# Tuning a minibinder against TusD

The target is the sulfur transfer complex subunit TusD from Pasteurellaceae.

Target sequence: MRYVLQVTQPLYGGQGSALALQLAQTLLKCGHQLDQVFFYREGVYHGNAYTYPASDEPNLLLQWQAFARQYQVRLNLCVAAAQRRGVVSAQSAVDGMQDNLAAGFEIAGLGEFTRAVLDADRLISI

Starting binder: GKRKRITVHVVEGDDDRPPPDARRLRSIEEVLDALDRDDDDDGIYIIYFHPSASGIRPYIYKVR

The two are predicted to dock like this:
Amino acid sequence: MRYVLQVTQPLYGGQGSALALQLAQTLLKCGHQLDQVFFYREGVYHGNAYTYPASDEPNLLLQWQAFARQYQVRLNLCVAAAQRRGVVSAQSAVDGMQDNLAAGFEIAGLGEFTRAVLDADRLISI
Amino acid sequence: GKRKRITVHVVEGDDDRPPPDARRLRSIEEVLDALDRDDDDDGIYIIYFHPSASGIRPYIYKVR
């Protein structure tokens, strides 16, 4: 089955990011397809390169980046949600903002996400 | 097109309890298997993840 995963949970502050990563890994291990992970609202903080875990926390950013490399999955941040929350690429930066987009993440529009959902068999939102 | 829609809800307190008719499952793999076994390609589901002593335990609820 072809999946799209939408993540609105932040990288830290709850169990949502670790659960979303576990969902993404499990569906691929079970032989399904994952078109993309789309980060929306607070989920866009996953793409902030200036994120660092507490000393006893796992580095979830590194785990997401390793996941994307291993499975060749696109990690897309909603452009408007990311800009509103201070996560920008060189292309999406405005007003003297500097690029802080973490490696392995891309800035994407809602239109691209909507088309991906229409072409998929399943949408999981967390 | 044919599209199952799944909302995942992370249960963090007593106010977030699954409905009493939600089906208790053992793993994320069983959630995916339950979705595959349902012949309704347009089904709408809520998955509740409840913390437990052995990890997080999912519940599946079919809305429609």

All structures and binding effects described here are model predictions, not experimental findings.

## The helix and the second strand

Round 1 makes two mutations in the binder's helix, Leu35Asn and Asp36Ser. Leu35 only grazes target Tyr3 and Arg122, while Asp36 forms a salt bridge with that arginine. Predicted binding after the pair is much weaker, and the starting design remains the incumbent. The model cannot place the variant reliably. Losing the salt bridge and a hydrophobic side chain could both matter, but their effects cannot be separated.

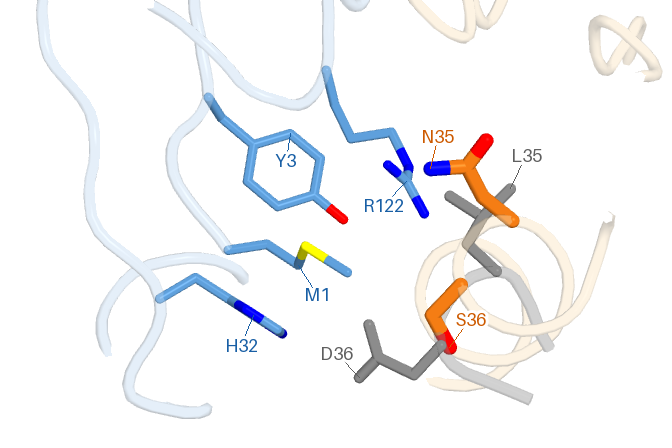
Asp36Ser and Leu35Asn, with old side chains in gray, new ones in orange, and target Met1, Tyr3, His32 and Arg122 in blue. Each close-up shows one of several predicted models, with close polar atoms joined by dashes; the text follows the consensus of the predictions, so the two can differ.

Round 2 combines Leu35Ile with Pro51Val in the second strand. Both old residues make only glancing contact, Leu35 with target Tyr3 and Arg122, and Pro51 with target Gln15. Computationally, this binder compares very favorably with the incumbent and replaces it, carrying both mutations forward. Ile35 now rests against target Arg122, and Val51 against target Gln15. Binder Val10 reaches target Leu19, and binder Glu12 meets target Gly14 and hydrogen-bonds to the backbone of Gln15, although binder Leu32 leaves target Tyr3. Valine generally suits a strand better than proline and may help seat this region, but neither mutation can take sole credit.

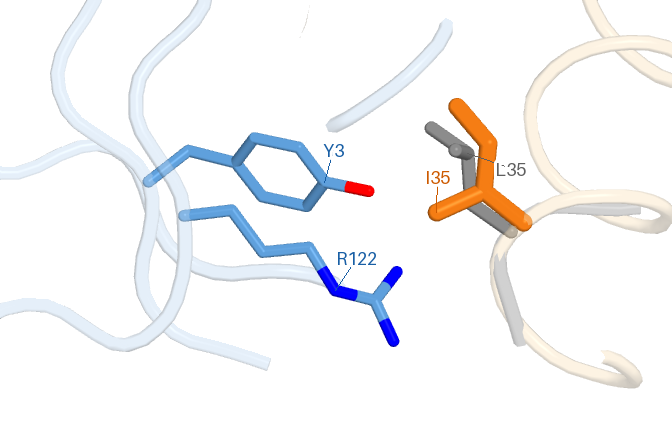
Leu35Ile beside target Tyr3 and Arg122.

## The strands and their target partners

Round 3 tries Ile6Phe and Val51Tyr. Ile6, in the first strand, makes backbone hydrogen bonds with target Leu123 and Ser125, pairing the two proteins strand to strand, while its side chain lies against target Ile124. Val51 touches target Gln15. In simulations of the complex, the variant is predicted to bind far less favorably than the incumbent. No dependable pose emerges, perhaps because one or both aromatic rings are too bulky.

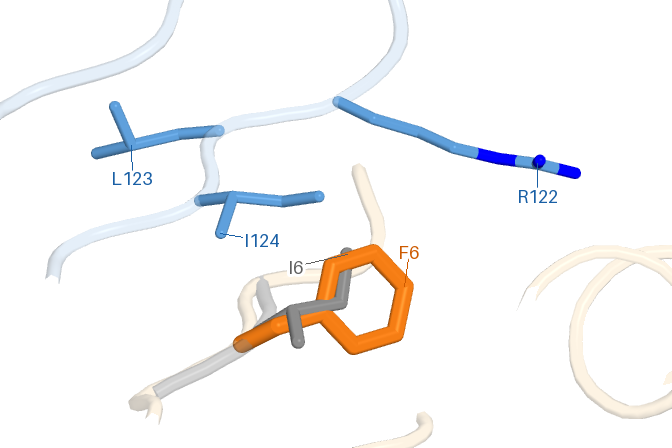
Ile6Phe beside target Arg122, Leu123 and Ile124.

Round 4 makes Phe49His in the second strand, where the phenylalanine lies against target Leu19 and Leu23. Binding after this mutation is predicted to be much weaker. His49 touches target Gln15 instead of the leucines, and binder Val51 loses its contact with that glutamine. The smaller, more polar ring is probably a poor partner for this hydrophobic patch.

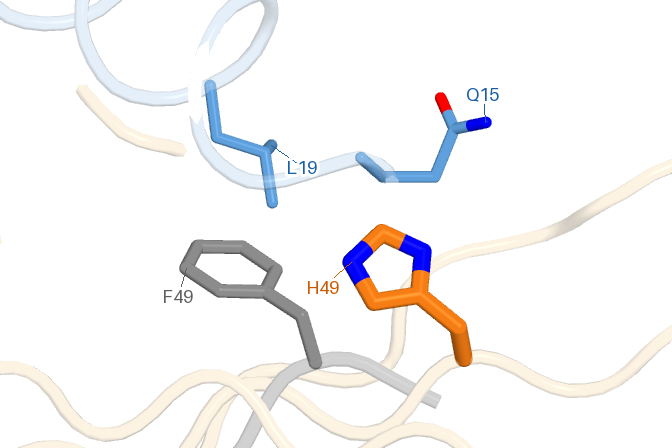
Phe49His near target Gln15 and Leu19, with the old binder laid onto the new pose.

Round 5 shortens a first-strand side chain with Glu12Asp. Glu12 touches target Gly14 and Gln15 and hydrogen-bonds to the latter's backbone. Computationally, the mutant compares very unfavorably with the incumbent. Asp12 holds no lasting target contact, though binder Ile56 gains one with target Leu19. Since the charge is unchanged, reach may be what is missing.

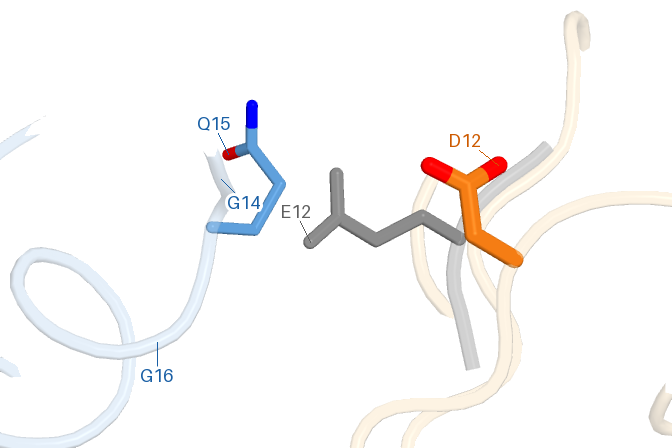
Glu12Asp near target Gly14, Gln15 and Gly16.

Round 6 pairs Ile6Met with Val51Ile, changing side chains that touch target Ile124 and Gln15, respectively. The variant is modelled as binding less favorably than the incumbent. Met6 keeps the old contacts and adds target Tyr3 and Arg122, and Ile51 still meets Gln15, but binder Glu12 lets go of the target. The larger side chains may shift the binder enough to offset the added packing.

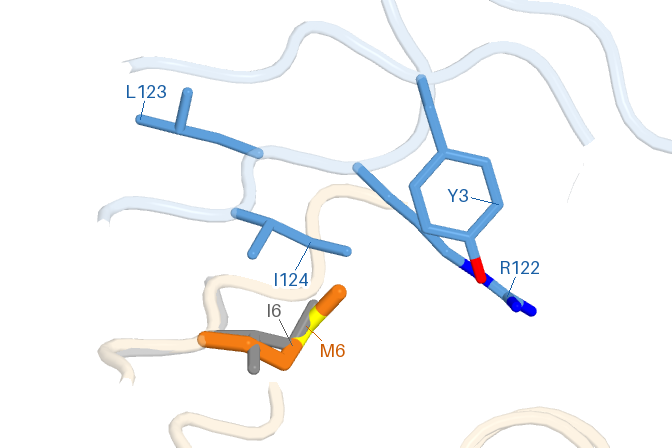
Ile6Met among target Tyr3, Arg122, Leu123 and Ile124.

Round 7 introduces Arg5Phe and Ile56Val. Arg5, in the first strand, leans on target Leu123, while Ile56, in the third, brushes target Leu19 and Gln22. Predicted binding is about the same, and the incumbent stays. Phe5 still meets Leu123, and Val56 just skims Leu19. Binder Glu12 loses its contacts here too, without an evident net cost, so their loss does not always mean a worse design.

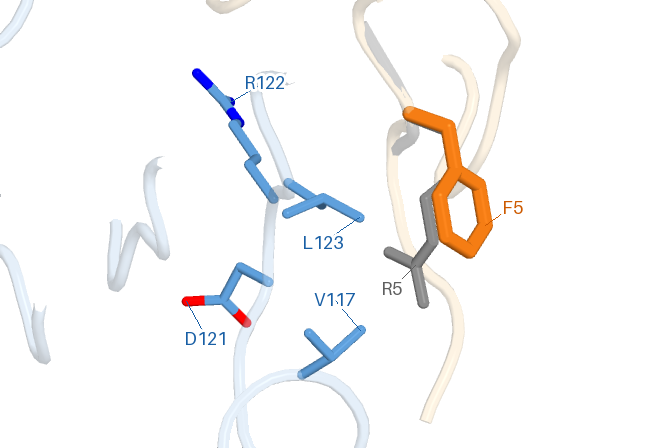
Arg5Phe near target Val117, Asp121, Arg122 and Leu123.

Round 8 combines Val10Ala with Glu12Asp. First-strand Val10 sits against target Leu19 and Ile126, and Glu12 engages target Gly14 and Gln15. Computationally, this binder fares far worse than the incumbent. Ala10 scarcely reaches Leu19, Asp12 again finds no steady partner, and binder Lys4 loses its backbone bond to target Leu123. Reduced hydrophobic packing may contribute, but Glu12Asp is already very costly alone, so the alanine's share is unknown.

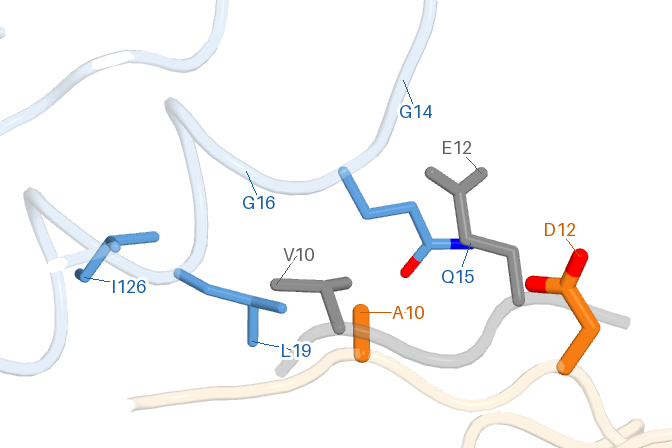
Val10Ala and Glu12Asp with target Gly14, Gln15, Gly16, Leu19 and Ile126.

## The contact face of the helix

Round 9 tries Ile28Val and Ile56Met. Ile28, on the binder's helix, nestles against Gln22, Leu23 and Thr26 on a target helix, while Ile56 lightly touches target Leu19 and Gln22. In simulations, the variant is predicted to bind less favorably than the incumbent. Both new residues keep the same partners, and binder Arg3 loses contact with target Asp121. These contacts do not clearly explain the decline.

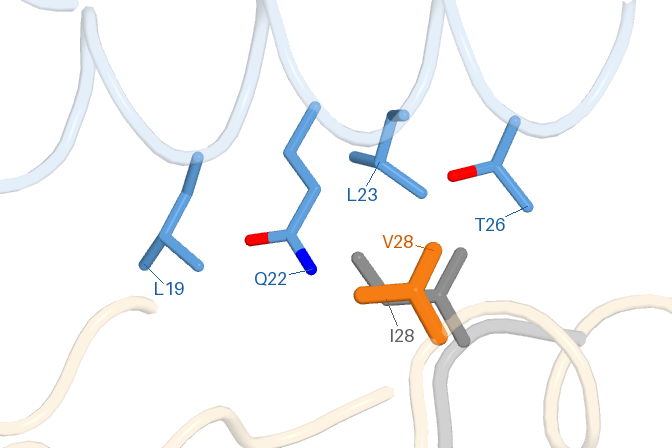
Ile28Val facing target Leu19, Gln22, Leu23 and Thr26.

Round 10 makes Asp36Gln. In the incumbent, Asp36 hydrogen-bonds to target His32 and forms the salt bridge with target Arg122. Binding after the mutation is expected to be much weaker. Gln36 touches target Met1 and hydrogen-bonds to Arg122, but the salt bridge and His32 bond are gone, as is binder Ile35's packing against the arginine. A neutral hydrogen bond seems a poor substitute for the charge pair, consistent with round 1.

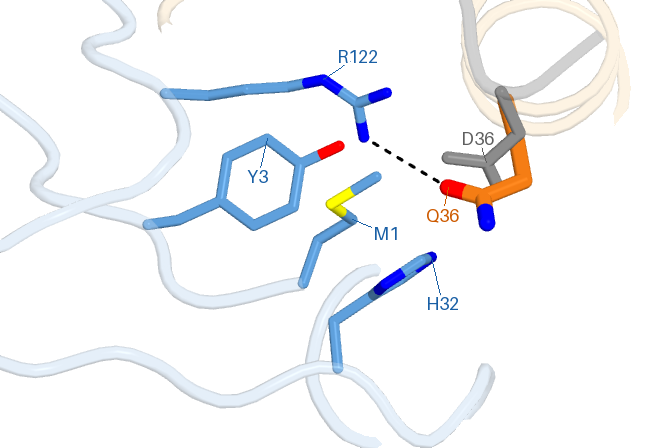
Asp36Gln among target Met1, Tyr3, His32 and Arg122.

Round 11 introduces Glu12Arg and Ile28Arg. Glu12 meets target Gly14 and Gln15, and Ile28 meets target Gln22, Leu23 and Thr26. Computationally, the double mutant compares very unfavorably with the incumbent. Its placement on the target is uncertain. Reversing the charge at position 12 or forcing a long, charged side chain into the helix contact could each be responsible.

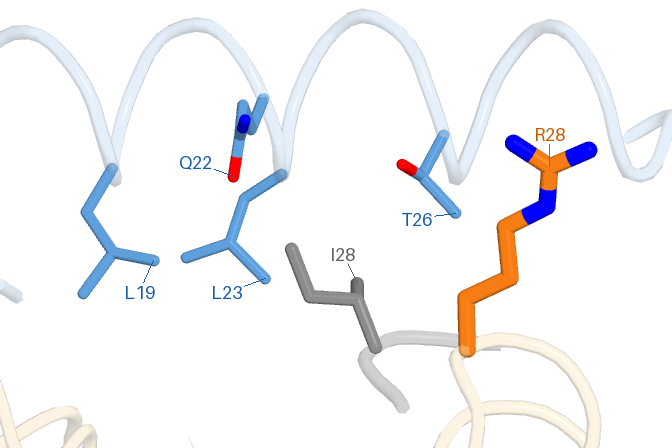
Ile28Arg near target Leu19, Gln22, Leu23 and Thr26, with the variant laid onto the earlier design's pose.

Round 12 tests Ile28Met alone, at the same contact with target Gln22, Leu23 and Thr26. The variant's computed binding is less favorable than the incumbent's. Met28 keeps those partners and adds target Leu19, while binder Glu29, Leu32 and Ile56 also gain contacts. Touching more of the target is evidently no guarantee of improvement. Taken with round 9, this suggests that isoleucine may offer a useful balance, fuller than valine and less flexible than methionine.

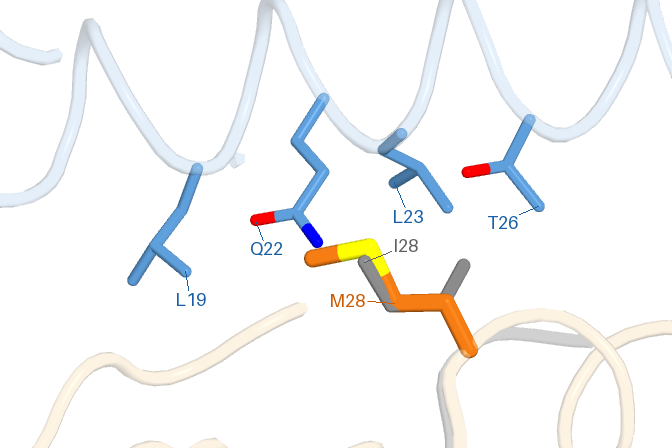
Ile28Met facing target Leu19, Gln22, Leu23 and Thr26.

## The first strand and its adjoining loop

Round 13 makes Lys4Arg. Lys4 forms backbone hydrogen bonds with target Asp121 and Leu123 and lies against target Arg122, despite their like charges. Predicted binding after the swap is much weaker. Arg4 keeps only the bond to Leu123, and binder Arg3 loses its packing against Asp121. The bulkier charged group may be harder to accommodate beside the target's arginine, loosening this end of the strand.

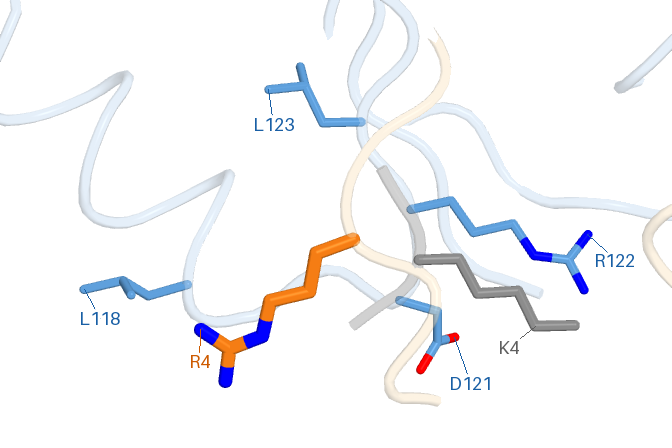
Lys4Arg near target Leu118, Asp121, Arg122 and Leu123.

Round 14 combines Val8Thr and Ile28Glu. Val8 pairs with the backbone of target Ser125 and touches target Ile126, while Ile28 rests on target Gln22, Leu23 and Thr26. Computationally, this binder falls far behind the incumbent, and the model finds no convincing arrangement for the complex. Both mutations put polar groups next to hydrophobic target residues, where shedding water is probably costly.

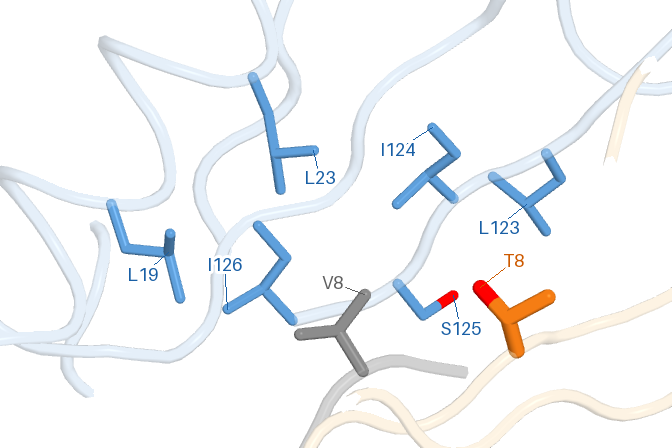
Val8Thr near target Leu19, Leu23 and Leu123 through Ile126, with the variant laid onto the earlier design's pose.

Round 15 tries Glu12Met, replacing the glutamate that touches target Gly14 and bonds to the backbone of target Gln15. From simulations of the complex, the variant is expected to bind far less favorably than the incumbent. Met12 makes no persistent contact, and binder Lys4 loses its hold on target Asp121 and Arg122. Methionine has length but no carboxylate, and aspartate the reverse, so the position plausibly needs both, although round 7 cautions against crediting the local contacts alone.

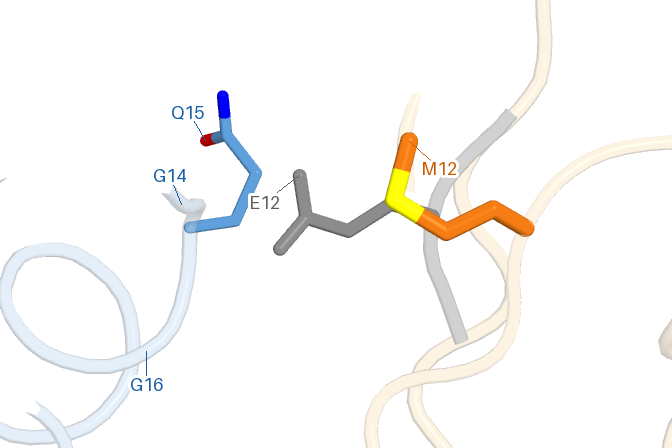
Glu12Met near target Gly14, Gln15 and Gly16.

Round 16 pairs Lys4His with Val8Leu. Lys4 bonds to the backbone of target Asp121 and Leu123, and Val8 to that of target Ser125, while they also touch target Arg122 and Ile126, respectively. Modelled binding after these mutations is much weaker. There is no trustworthy pose to inspect, so disturbed strand pairing is only a possible explanation.

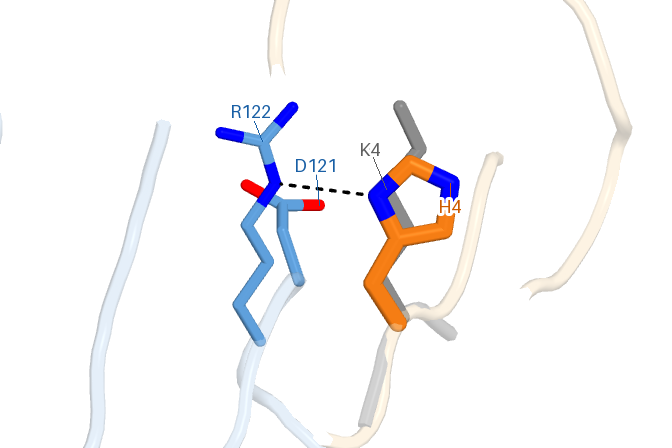
Lys4His beside target Asp121 and Arg122.

Round 17 makes Val8Phe alone, enlarging the residue that bonds to target Ser125 and touches target Ile126. Computationally, the mutant compares very unfavorably with the incumbent. Phe8 keeps both contacts and adds target Leu23 and Ile124, but binder Lys4 loses its backbone bonds and its packing against target Arg122. The ring may act as a wedge, gaining local contact while lifting the strand farther along.

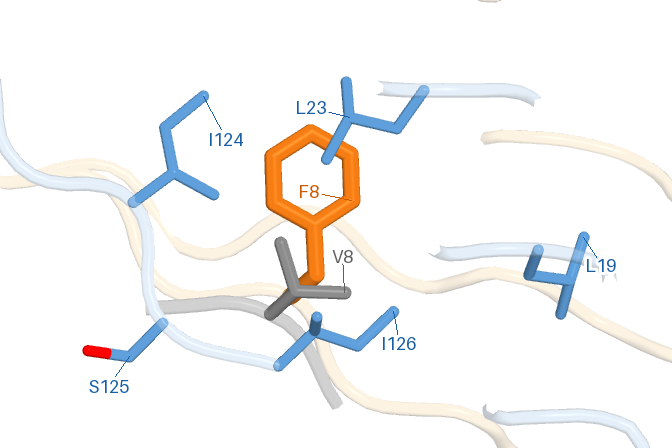
Val8Phe among target Leu19, Leu23, Ile124, Ser125 and Ile126.

Round 18 makes Arg3Leu in the loop before the first strand. Arg3 hydrogen-bonds to the backbone of target Leu118 and Ala120 and touches target Ala120 and Asp121. In simulations, the variant is predicted to bind more favorably than the incumbent, and it takes the incumbent's place. Leu3 gives up those hydrogen bonds but lies along target Ala120, Asp121, Arg122 and Leu123. Binder Ile6 also gains target Arg122, and binder Leu32 regains target Tyr3. Broader packing, perhaps helped by less positive charge near Arg122, seems to outweigh the lost bonds.

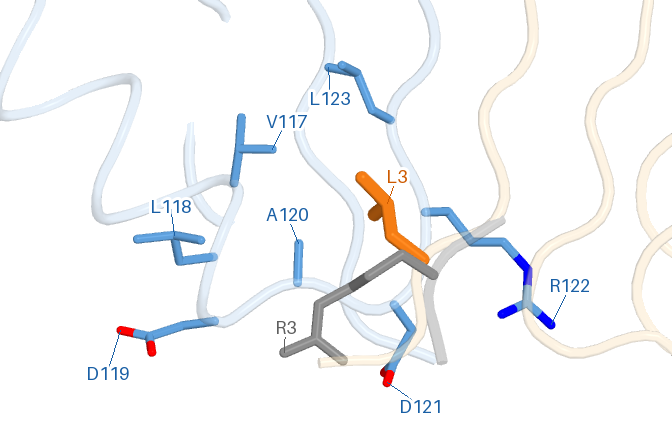
Arg3Leu beside the target stretch from Val117 to Leu123.

## The interface as a whole

The best design carries Arg3Leu, Leu35Ile and Pro51Val. It is predicted to bind far better than the starting binder, and its interface is modelled with confidence.

Final binder: GKLKRITVHVVEGDDDRPPPDARRLRSIEEVLDAIDRDDDDDGIYIIYFHVSASGIRPYIYKVR

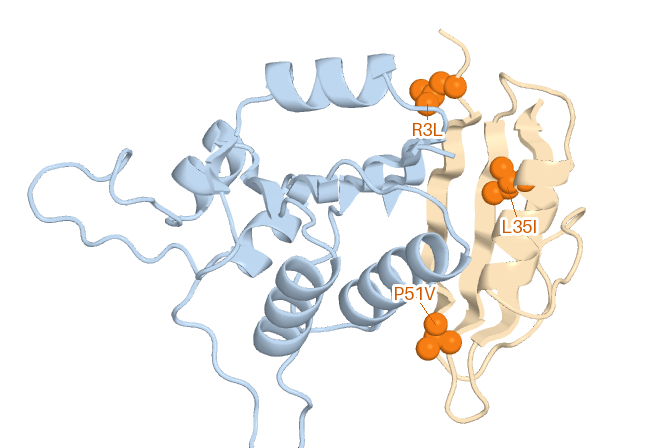
The final complex, with the target in pale blue, the binder in pale orange and the side chains that differ from the start as orange spheres.

The predictions favor a binder whose first strand pairs, through the backbones of Lys4, Ile6 and Val8, with target Asp121, Leu123 and Ser125. Along this stretch of the binder they prefer leucine at position 3, lysine at 4, compact branched hydrophobic residues at 6 and 8, and glutamate at 12, within reach of target Gln15. Beside the strand, binder Ile28, Leu32 and Phe49 supply hydrophobic cover for the target helix from Leu19 to Leu27, and binder Asp36 supplies a negative charge for target Arg122. Binder Ile35 and Val51 are favored as a pair, with their separate contributions unresolved.

The same predictions argue against aromatic bulk at binder position 8, a polar ring at 49, neutralizing 36 and, on the evidence of double mutants only, charge at 28. They also discourage treating swaps such as Lys4Arg and Glu12Asp as harmless, or adding contacts in one place at the expense of the strand pairing.